The target is a bacterial ParE-like toxin domain-containing protein.

Target sequence: MKIRRSASFFKDYKNLPAQIQIRADKQLLSLVENPKHPSLRIKKLRGTDIFEIRVTQGYRLTFKIEKEFLILRRIGTHDLLKQEGRR

Starting nanobody, numbered sequentially along the chain: EVQLVESGGGVVQPGGSLRLSCAASGFTFSDYTMSWVRQAPGKGPEWVSSIGRDSSSTLYADSVKGRFTISRDNSKNTLYLQMNSLRPEDTALYYCARDLIGDDPEAKLVSSQGTLVTVSS

Co-folded model of the target and the binder:
Amino acid sequence: MKIRRSASFFKDYKNLPAQIQIRADKQLLSLVENPKHPSLRIKKLRGTDIFEIRVTQGYRLTFKIEKEFLILRRIGTHDLLKQEGRR
Amino acid sequence: EVQLVESGGGVVQPGGSLRLSCAASGFTFSDYTMSWVRQAPGKGPEWVSSIGRDSSSTLYADSVKGRFTISRDNSKNTLYLQMNSLRPEDTALYYCARDLIGDDPEAKLVSSQGTLVTVSS
Repeated sequence: MKIRRSASFFKDYKNLPAQIQIRADKQLLSLVENPKHPSLRIKKLRGTDIFEIRVTQGYRLTFKIEKEFLILRRIGTHDLLKQEGRR
Repeated sequence: EVQLVESGGGVVQPGGSLRLSCAASGFTFSDYTMSWVRQAPGKGPEWVSSIGRDSSSTLYADSVKGRFTISRDNSKNTLYLQMNSLRPEDTALYYCARDLIGDDPEAKLVSSQGTLVTVSS
């Protein structure tokens, strides 16, 4: 599986506290190597092709899958990412 | 070309220690979070530990906390894992991985081939 990050994701990521960055890095590694790991808490946002995983209690990461690519979309607080699921 | 080459595996008795090393080349080592992952026979990969770019942030799996220490030396492009108080359940193929988030938007996960650690009495 190949991974791409959007410019928005990279901007979101660079603005995170360092301890959230390293947890995001660990969750992304788990997503690639063991996507069934329960700590990921993967869910598909209803009515979309967007998936969400847990980074910490308060932080989430969204992605979508296009062909053979996993495209990282956004990372941030749960409230910040609410619009990922809106139509 | 990006490469990670690990060493330091072997056979030890329970309670013993080993130090794993992972030499990096072909990329700016100091820009990446680095991780150790292990895979026991017949099981899927298990994340073990990660260390941030400046060494001040570390994370450990609950199963290894207090026994394993991750470290890095950016001047030598080398990642380390000190494993103390080893148990039979630590027996696995251990490999290092460069994390996905860096300057390249299309970076692939890069990992080493792995070094076998066997803990047996």

All structures and binding effects described here are computed predictions, untested by experiment.

## Mutant 1

The starting nanobody, as the current lead, receives p.Leu59Glu/p.Leu100Asn. Binder Leu59 rests against target Ile22 and Arg23, and Leu100 against target Leu28 and Val32. The pair is predicted to be severely damaging and is discarded. No reliable binding arrangement emerges, plausibly because polar groups replace two leucines that cover hydrophobic surface.

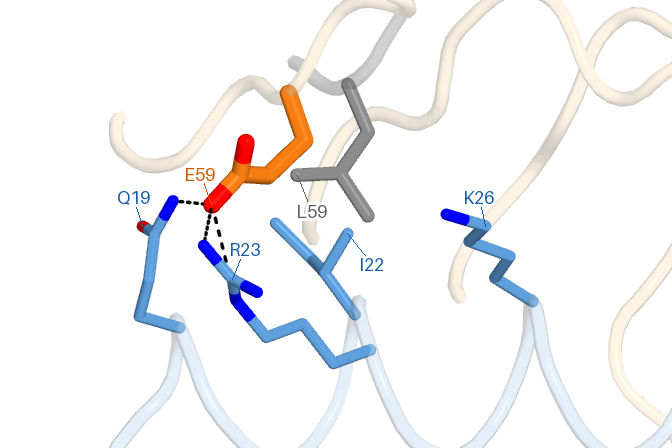
The p.Leu59Glu site, with the old side chain gray, the new one orange, and target Gln19, Ile22, Arg23 and Lys26 blue. These views use one predicted model apiece and draw its polar contacts as dashes; the discussion ignores those that don't recur across predictions.

## Mutant 2

In p.Thr33Tyr/p.Ser50Glu, the original threonine hydrogen-bonds to target Asp25 and the serine touches target Ile22. The predicted effect is strongly damaging, with no dependable placement of the binder. Tyrosine may crowd its site, while glutamate brings charge beside a nonpolar side chain.

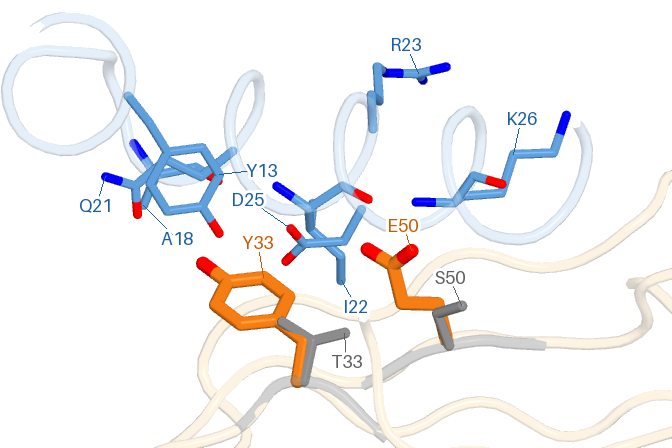
The p.Thr33Tyr/p.Ser50Glu mutant overlaid on the earlier pose, near target Ile22 and Asp25.

## Mutant 3

The substitutions p.Ser57Met/p.Pro105Trp replace a serine against target Ile22 and a proline whose backbone hydrogen-bonds to that of target Arg5. They are predicted to be highly damaging, and the complex becomes uncertain. Proline restricts backbone rotation, so losing it may loosen the binder loop that meets this target strand.

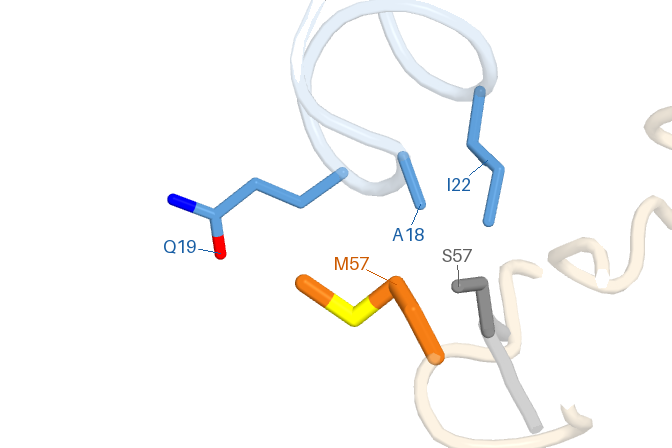
The p.Ser57Met site beside target Ala18, Gln19 and Ile22.

## Mutant 4

With p.Leu59Ile/p.Leu100Asp, the leucines covering target Ile22 and Arg23, and Leu28 and Val32, change again. The combination is predicted to be severely damaging and yields no trustworthy complex. Burying aspartate against hydrophobic residues is probably costly, although isoleucine's different branching could also matter.

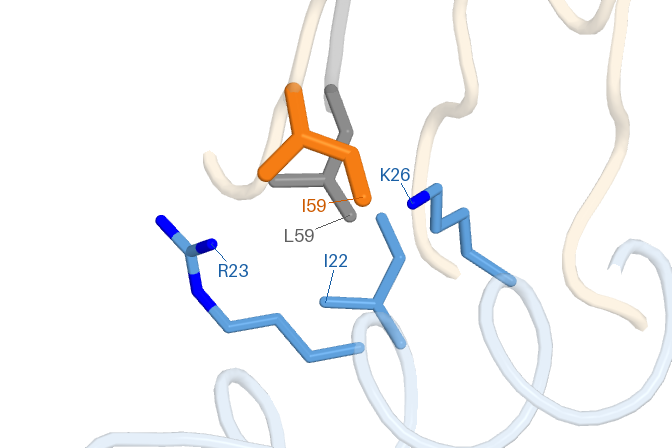
The p.Leu59Ile site with target Ile22, Arg23 and Lys26.

## Mutant 5

Next, p.Arg53Asn/p.Leu100Phe alters an arginine hydrogen-bonded to target Tyr13 and the leucine against target Leu28 and Val32. Modeling predicts a strongly damaging effect and cannot place the binder reliably. Asparagine may fall short of the tyrosine, and phenylalanine, though hydrophobic, may have an unsuitable shape.

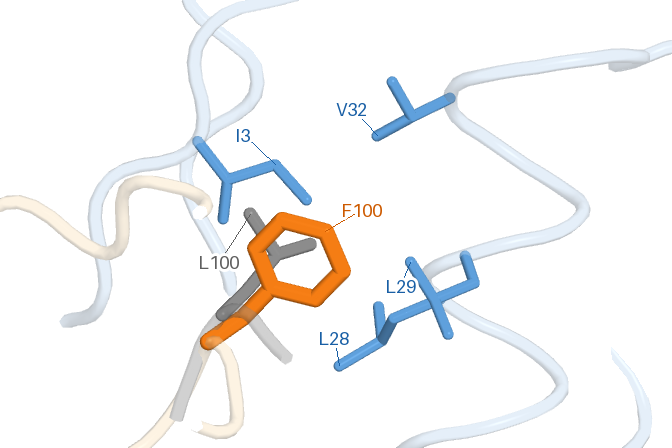
The p.Leu100Phe site among target Ile3, Leu28, Leu29 and Val32.

## Mutant 6

Two serines enter with p.Gly102Ser/p.Ala107Ser. The glycine's backbone hydrogen-bonds to target Arg5, while the alanine only grazes target Ile3. This mutant is predicted to be advantageous and becomes the current lead.

Binder Ser102 keeps the Arg5 bond, Ser107 forms a backbone-to-backbone hydrogen bond with target Ile3, and binder Glu106 gains contact with target Phe69. Because the new bond uses main-chain atoms, the serines may help indirectly, by settling the loop along the target strand.

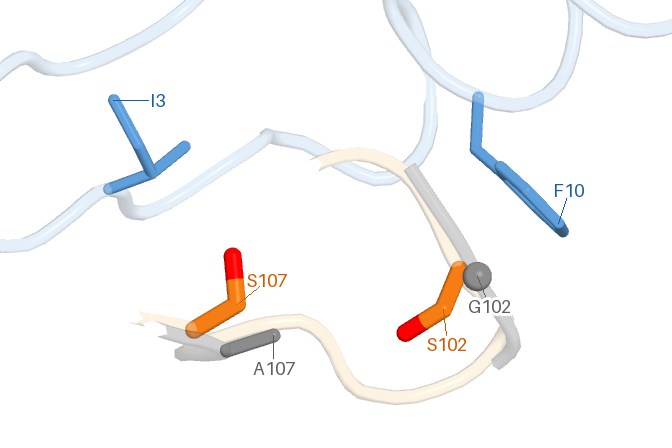
The p.Gly102Ser/p.Ala107Ser sites with target Ile3 and Phe10.

## Mutant 7

The pair p.Asp103Glu/p.Asp104Glu lengthens two acidic side chains. Binder Asp103 hydrogen-bonds through its backbone to target Arg5, which Asp104 scarcely reaches. The change is predicted to be advantageous, and both substitutions join the current lead.

Binder Glu103 retains the bond and adds contact with target Phe10, while Glu104 stays peripheral and binder Lys108 loses its packing against target Lys2. A closer fit around Phe10 may help, but neither substitution can be credited alone.

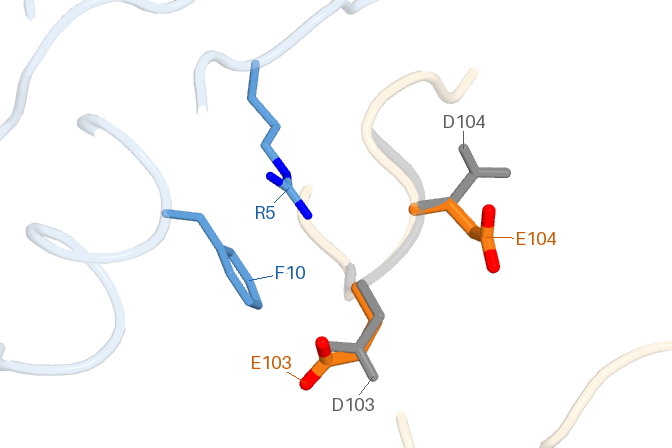
The p.Asp103Glu/p.Asp104Glu sites near target Arg5 and Phe10.

## Mutant 8

In p.Ser35Ile/p.Leu100Trp, the outgoing serine brushes target Leu29, and the leucine now contacts target Ile3, Leu28 and Val32. The result is predicted to be highly damaging.

Binder Ile35 grazes target Asp25, and Trp100 adds target Leu29. Elsewhere, contacts shift: binder Trp47 and Arg53 gain partners, but Ser57 trades target Gln19 and Ile22 for Ala18, and binder Tyr95 loses its hydrogen bond to target Glu33. The added bulk may push the binder out of position.

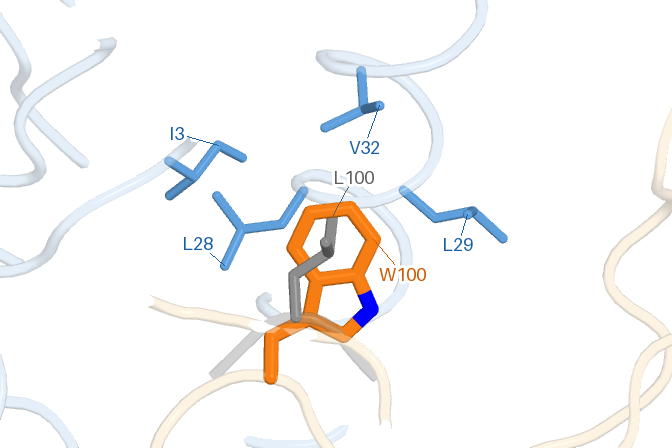
The p.Leu100Trp site among target Ile3, Leu28, Leu29 and Val32.

## Mutant 9

The substitutions p.Leu59Tyr/p.Ile101Gly change the leucine on target Ile22 and Arg23 and an isoleucine nestled among target Phe9, Phe10, Tyr13 and Leu28. They are predicted to be severely damaging, leaving no credible complex. Glycine probably leaves that largely aromatic pocket empty, and tyrosine may add crowding.

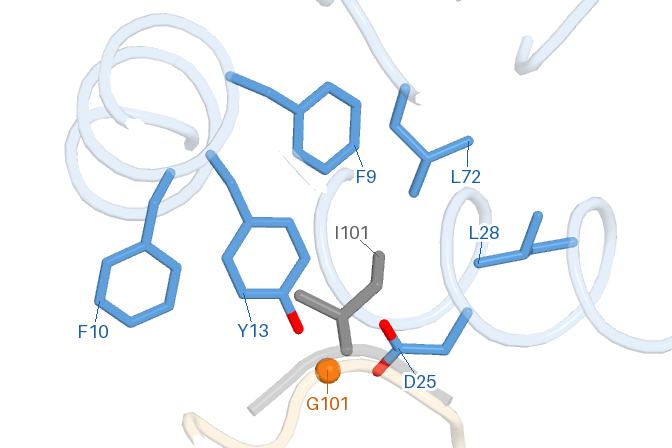
The p.Ile101Gly site overlaid on the earlier pose, facing target Phe9, Phe10, Tyr13 and Leu28.

## Mutant 10

Before p.Ser57Ala/p.Glu103Asp, the serine hydrogen-bonds to target Gln19 and touches Ile22, while the glutamate engages target Arg5 and Phe10. The pair is predicted to be tolerated, with essentially no change, so the current lead stays.

Binder Ala57 lies against target Ala18 and Ile22, and binder Asp103 keeps both of glutamate's contacts. This suggests that neither the Gln19 bond nor the longer acid is essential.

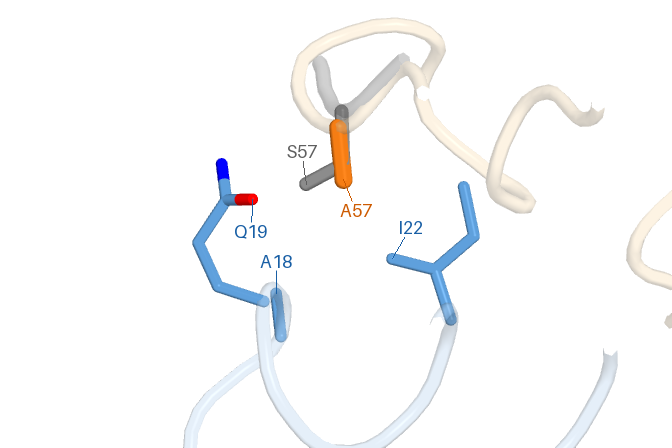
The p.Ser57Ala site beside target Ala18, Gln19 and Ile22.

## Mutant 11

With p.Ser107Trp/p.Lys108Trp, tryptophans replace the serine paired with the backbone of target Ile3 and a lysine skimming target Met1 and Lys2. A strongly damaging effect is predicted, and the binder's position is unresolved. Adjacent large rings may prevent the close approach that backbone pairing requires.

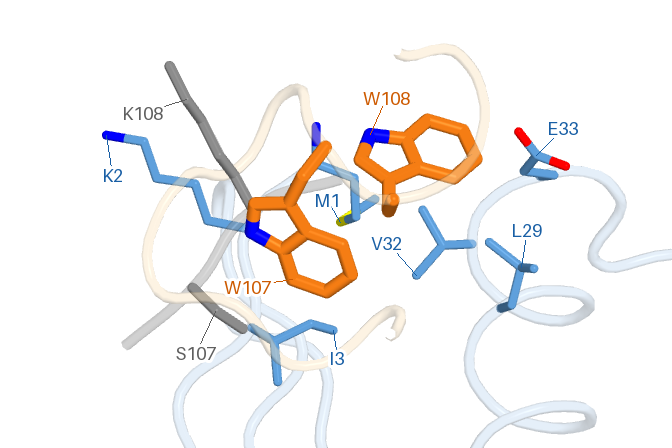
The p.Ser107Trp/p.Lys108Trp mutant overlaid on the earlier pose, near target Met1, Lys2, Ile3 and Val32.

## Mutant 12

The pair p.Leu59Glu/p.Glu106Ile replaces the leucine on target Ile22 and Arg23 and a glutamate that forms a salt bridge with target Arg4 and touches Phe69. It is predicted to be highly damaging, with no reliable complex. Isoleucine cannot preserve the charge pair, and glutamate probably covers Ile22 poorly, so either could be responsible.

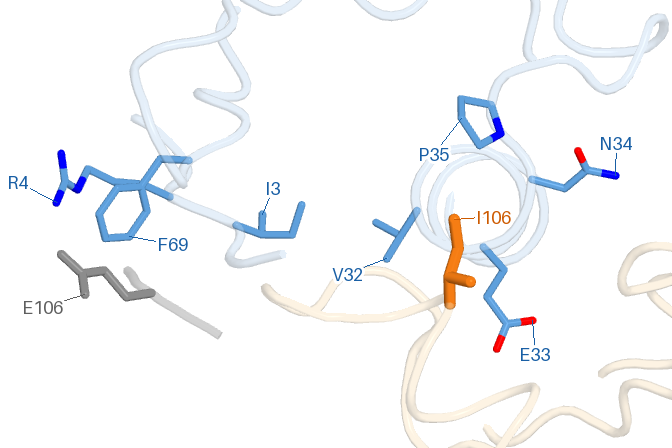
The p.Glu106Ile site overlaid on the earlier pose, with target Ile3, Arg4 and Phe69.

## Mutant 13

In p.Ser57Lys/p.Leu109Phe, the original serine meets target Gln19 and Ile22, and the leucine meets target Val32 and Glu33. The mutant is predicted to be damaging, though less so than the earlier losses.

Binder Lys57 contacts target Ala18 and Ile22 without the Gln19 bond, and binder Phe109 adds target Leu29. These contacts do not readily explain the decline.

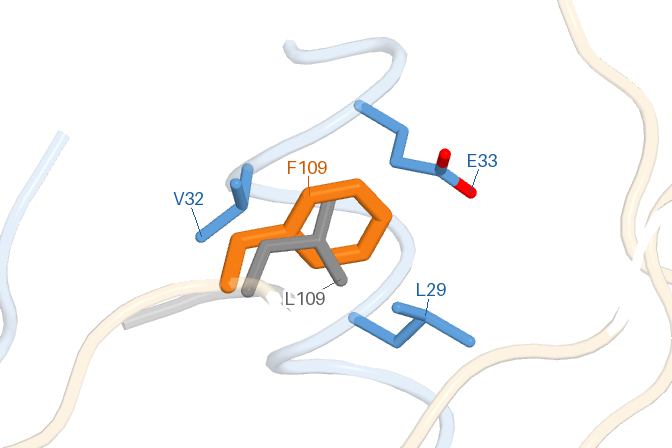
The p.Leu109Phe site against target Leu29, Val32 and Glu33.

## Mutant 14

Next, p.Arg53Val/p.Glu106Tyr exchanges the arginine bonded to target Tyr13 and the glutamate engaging target Arg4 and Phe69. The predicted outcome is severely damaging.

Binder Val53 hardly reaches target Gln21, binder Tyr106 finds no stable partner, and binder Ile101 loses target Phe10. Removing two polar anchors probably lets the interface slip.

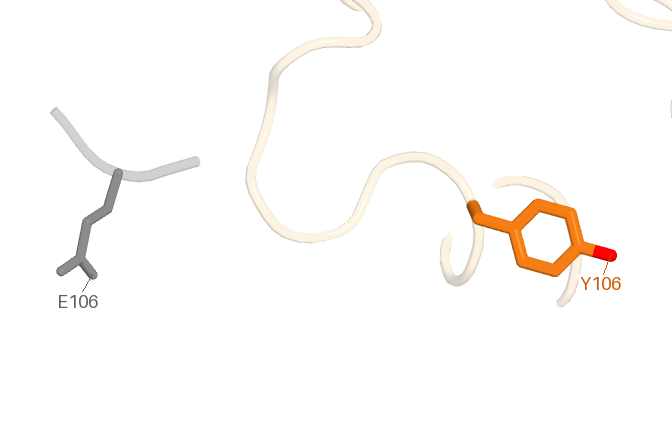
The p.Glu106Tyr site, with the old binder overlaid on the new pose and no target residue close enough to draw.

## Mutant 15

The substitutions p.Gly52Tyr/p.Leu100Met replace a glycine in faint contact with target Ile22 and the leucine against target Ile3, Leu28 and Val32. Together they are predicted to be advantageous and pass into the current lead.

Binder Tyr52 covers target Ala18, Gln21 and Ile22 and hydrogen-bonds to Gln21. Binder Met100 keeps leucine's partners and, like Leu109, gains target Leu29, although binder Ser57 loses its bond to target Gln19. Tyrosine may fill unused space, while flexible methionine may adapt where rigid rings cannot; their contributions are not separated.

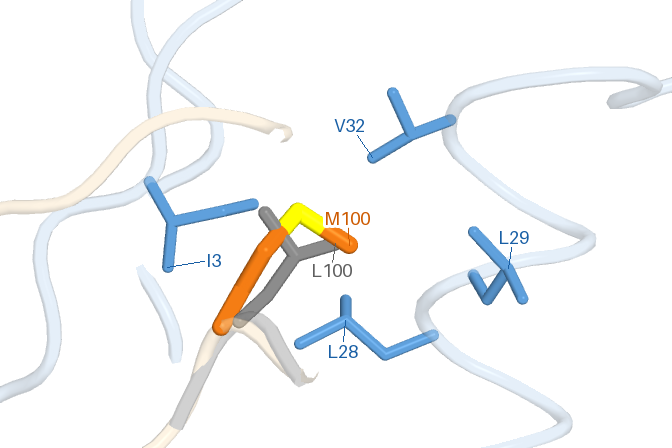
The p.Leu100Met site among target Ile3, Leu28, Leu29 and Val32.

## Mutant 16

With p.Thr33Asp/p.Glu104Arg, the changes fall on the threonine bonded to target Asp25 and a glutamate at the edge of target Arg5. They are predicted to be strongly damaging, and no convincing complex results. Repulsion is a plausible cause, since each would place like charges near one another.

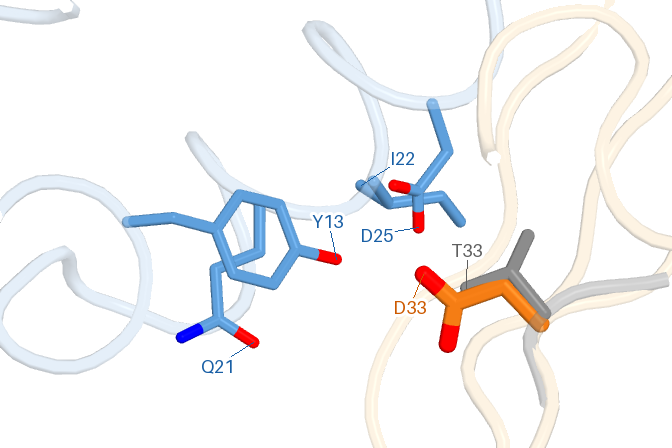
The p.Thr33Asp site overlaid on the earlier pose, near target Tyr13, Gln21, Ile22 and Asp25.

## Mutant 17

In p.Arg53Leu/p.Ser56Asp, the outgoing arginine now sits near the similarly charged target Lys14, and the serine lightly touches target Ala18. The pair is predicted to be highly damaging, leaving the binding geometry uncertain. Arginine's long polar side chain may be useful despite the nearby charge, or aspartate may be costly to shield from water.

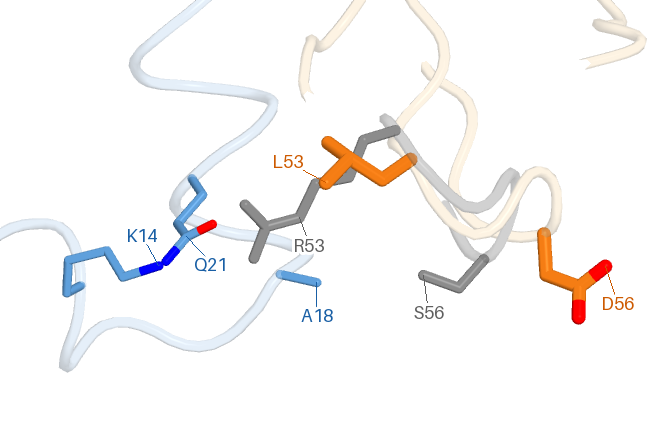
The p.Arg53Leu/p.Ser56Asp mutant overlaid on the earlier pose, with target Lys14, Ala18 and Gln21.

## Mutant 18

The pair p.Ser56Ile/p.Leu59Phe enlarges the serine bordering target Ala18 and the leucine on target Ile22 and Arg23. Modeling predicts a severely damaging effect, without a dependable placement. Both replacements are hydrophobic, but there may be too little room against this target helix.

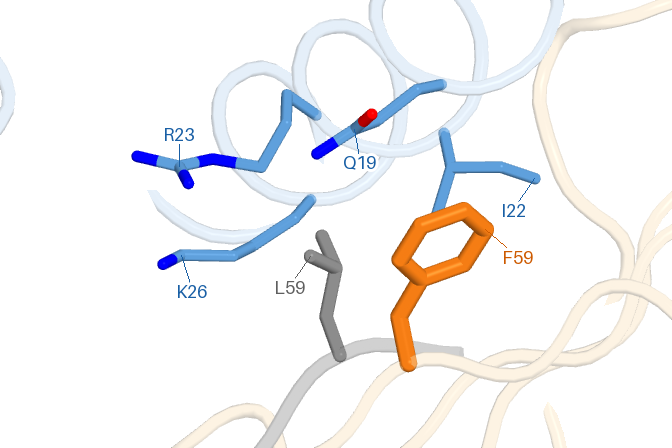
The p.Leu59Phe site beside target Gln19, Ile22, Arg23 and Lys26.

## Mutant 19

The substitutions p.Thr33Tyr/p.Ser35Ala alter the threonine bonded to target Asp25 and the serine brushing target Leu29. They are predicted to be strongly damaging, and the complex is again unresolved. Tyr33 also occurs in mutant 2, which points toward crowding there, although it is never tested alone.

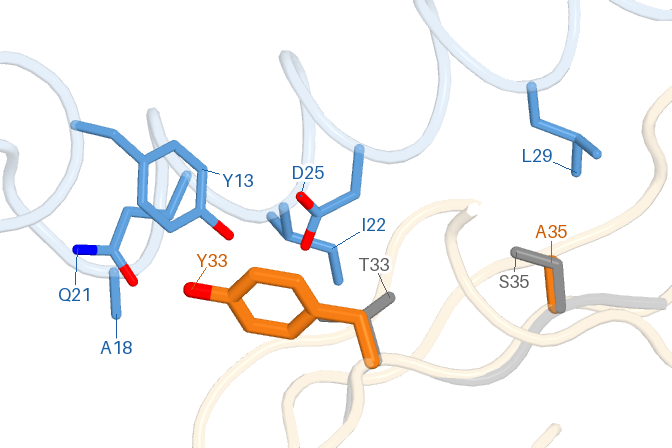
The p.Thr33Tyr/p.Ser35Ala mutant overlaid on the earlier pose, near target Ile22, Asp25 and Leu29.

## What the predictions favor

The best design is mutant 15, carrying p.Gly52Tyr/p.Leu100Met/p.Gly102Ser/p.Asp103Glu/p.Asp104Glu/p.Ala107Ser. Together these are predicted to be strongly advantageous over the start, and the interface is modeled with confidence.

Final sequence: EVQLVESGGGVVQPGGSLRLSCAASGFTFSDYTMSWVRQAPGKGPEWVSSIYRDSSSTLYADSVKGRFTISRDNSKNTLYLQMNSLRPEDTALYYCARDMISEEPESKLVSSQGTLVTVSS

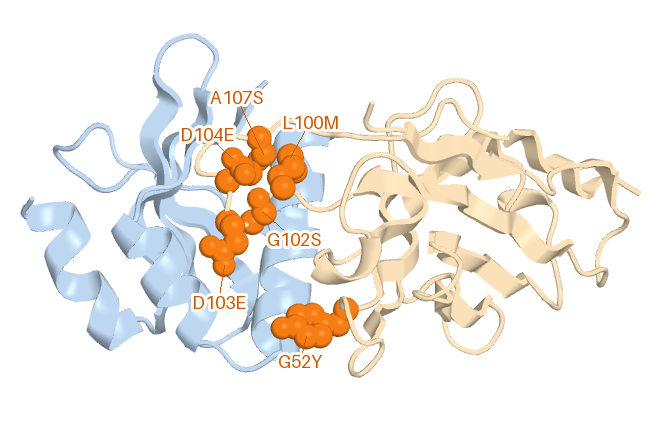
The final complex, with the target pale blue, the binder pale orange, and side chains that differ from the start as orange spheres.

Because substitutions come in pairs, preferences at single positions remain inferences. The predictions favor a hydrophobic center, with binder Ile101 among target Phe9, Phe10, Tyr13 and Leu28, and methionine or leucine at binder position 100 against target Ile3, Leu28 and Val32. Alongside it, they favor backbone hydrogen bonds from binder positions 102, 103, 105 and 107 to target Arg5 and Ile3, with proline at 105, small residues at 102 and 107, and Glu106 paired with target Arg4.

Along the target's helical surface, the favored binder has a small hydrogen-bonding Thr33, an aromatic Tyr52, a long polar Arg53, serine or alanine at 57, and leucines at 59 and 109. The predictions argue against polar or aromatic replacements at binder positions 59 and 100, bulk at 33 or along 105 to 108, stripping the side chain from 101, and additional negative charge beside target Asp25.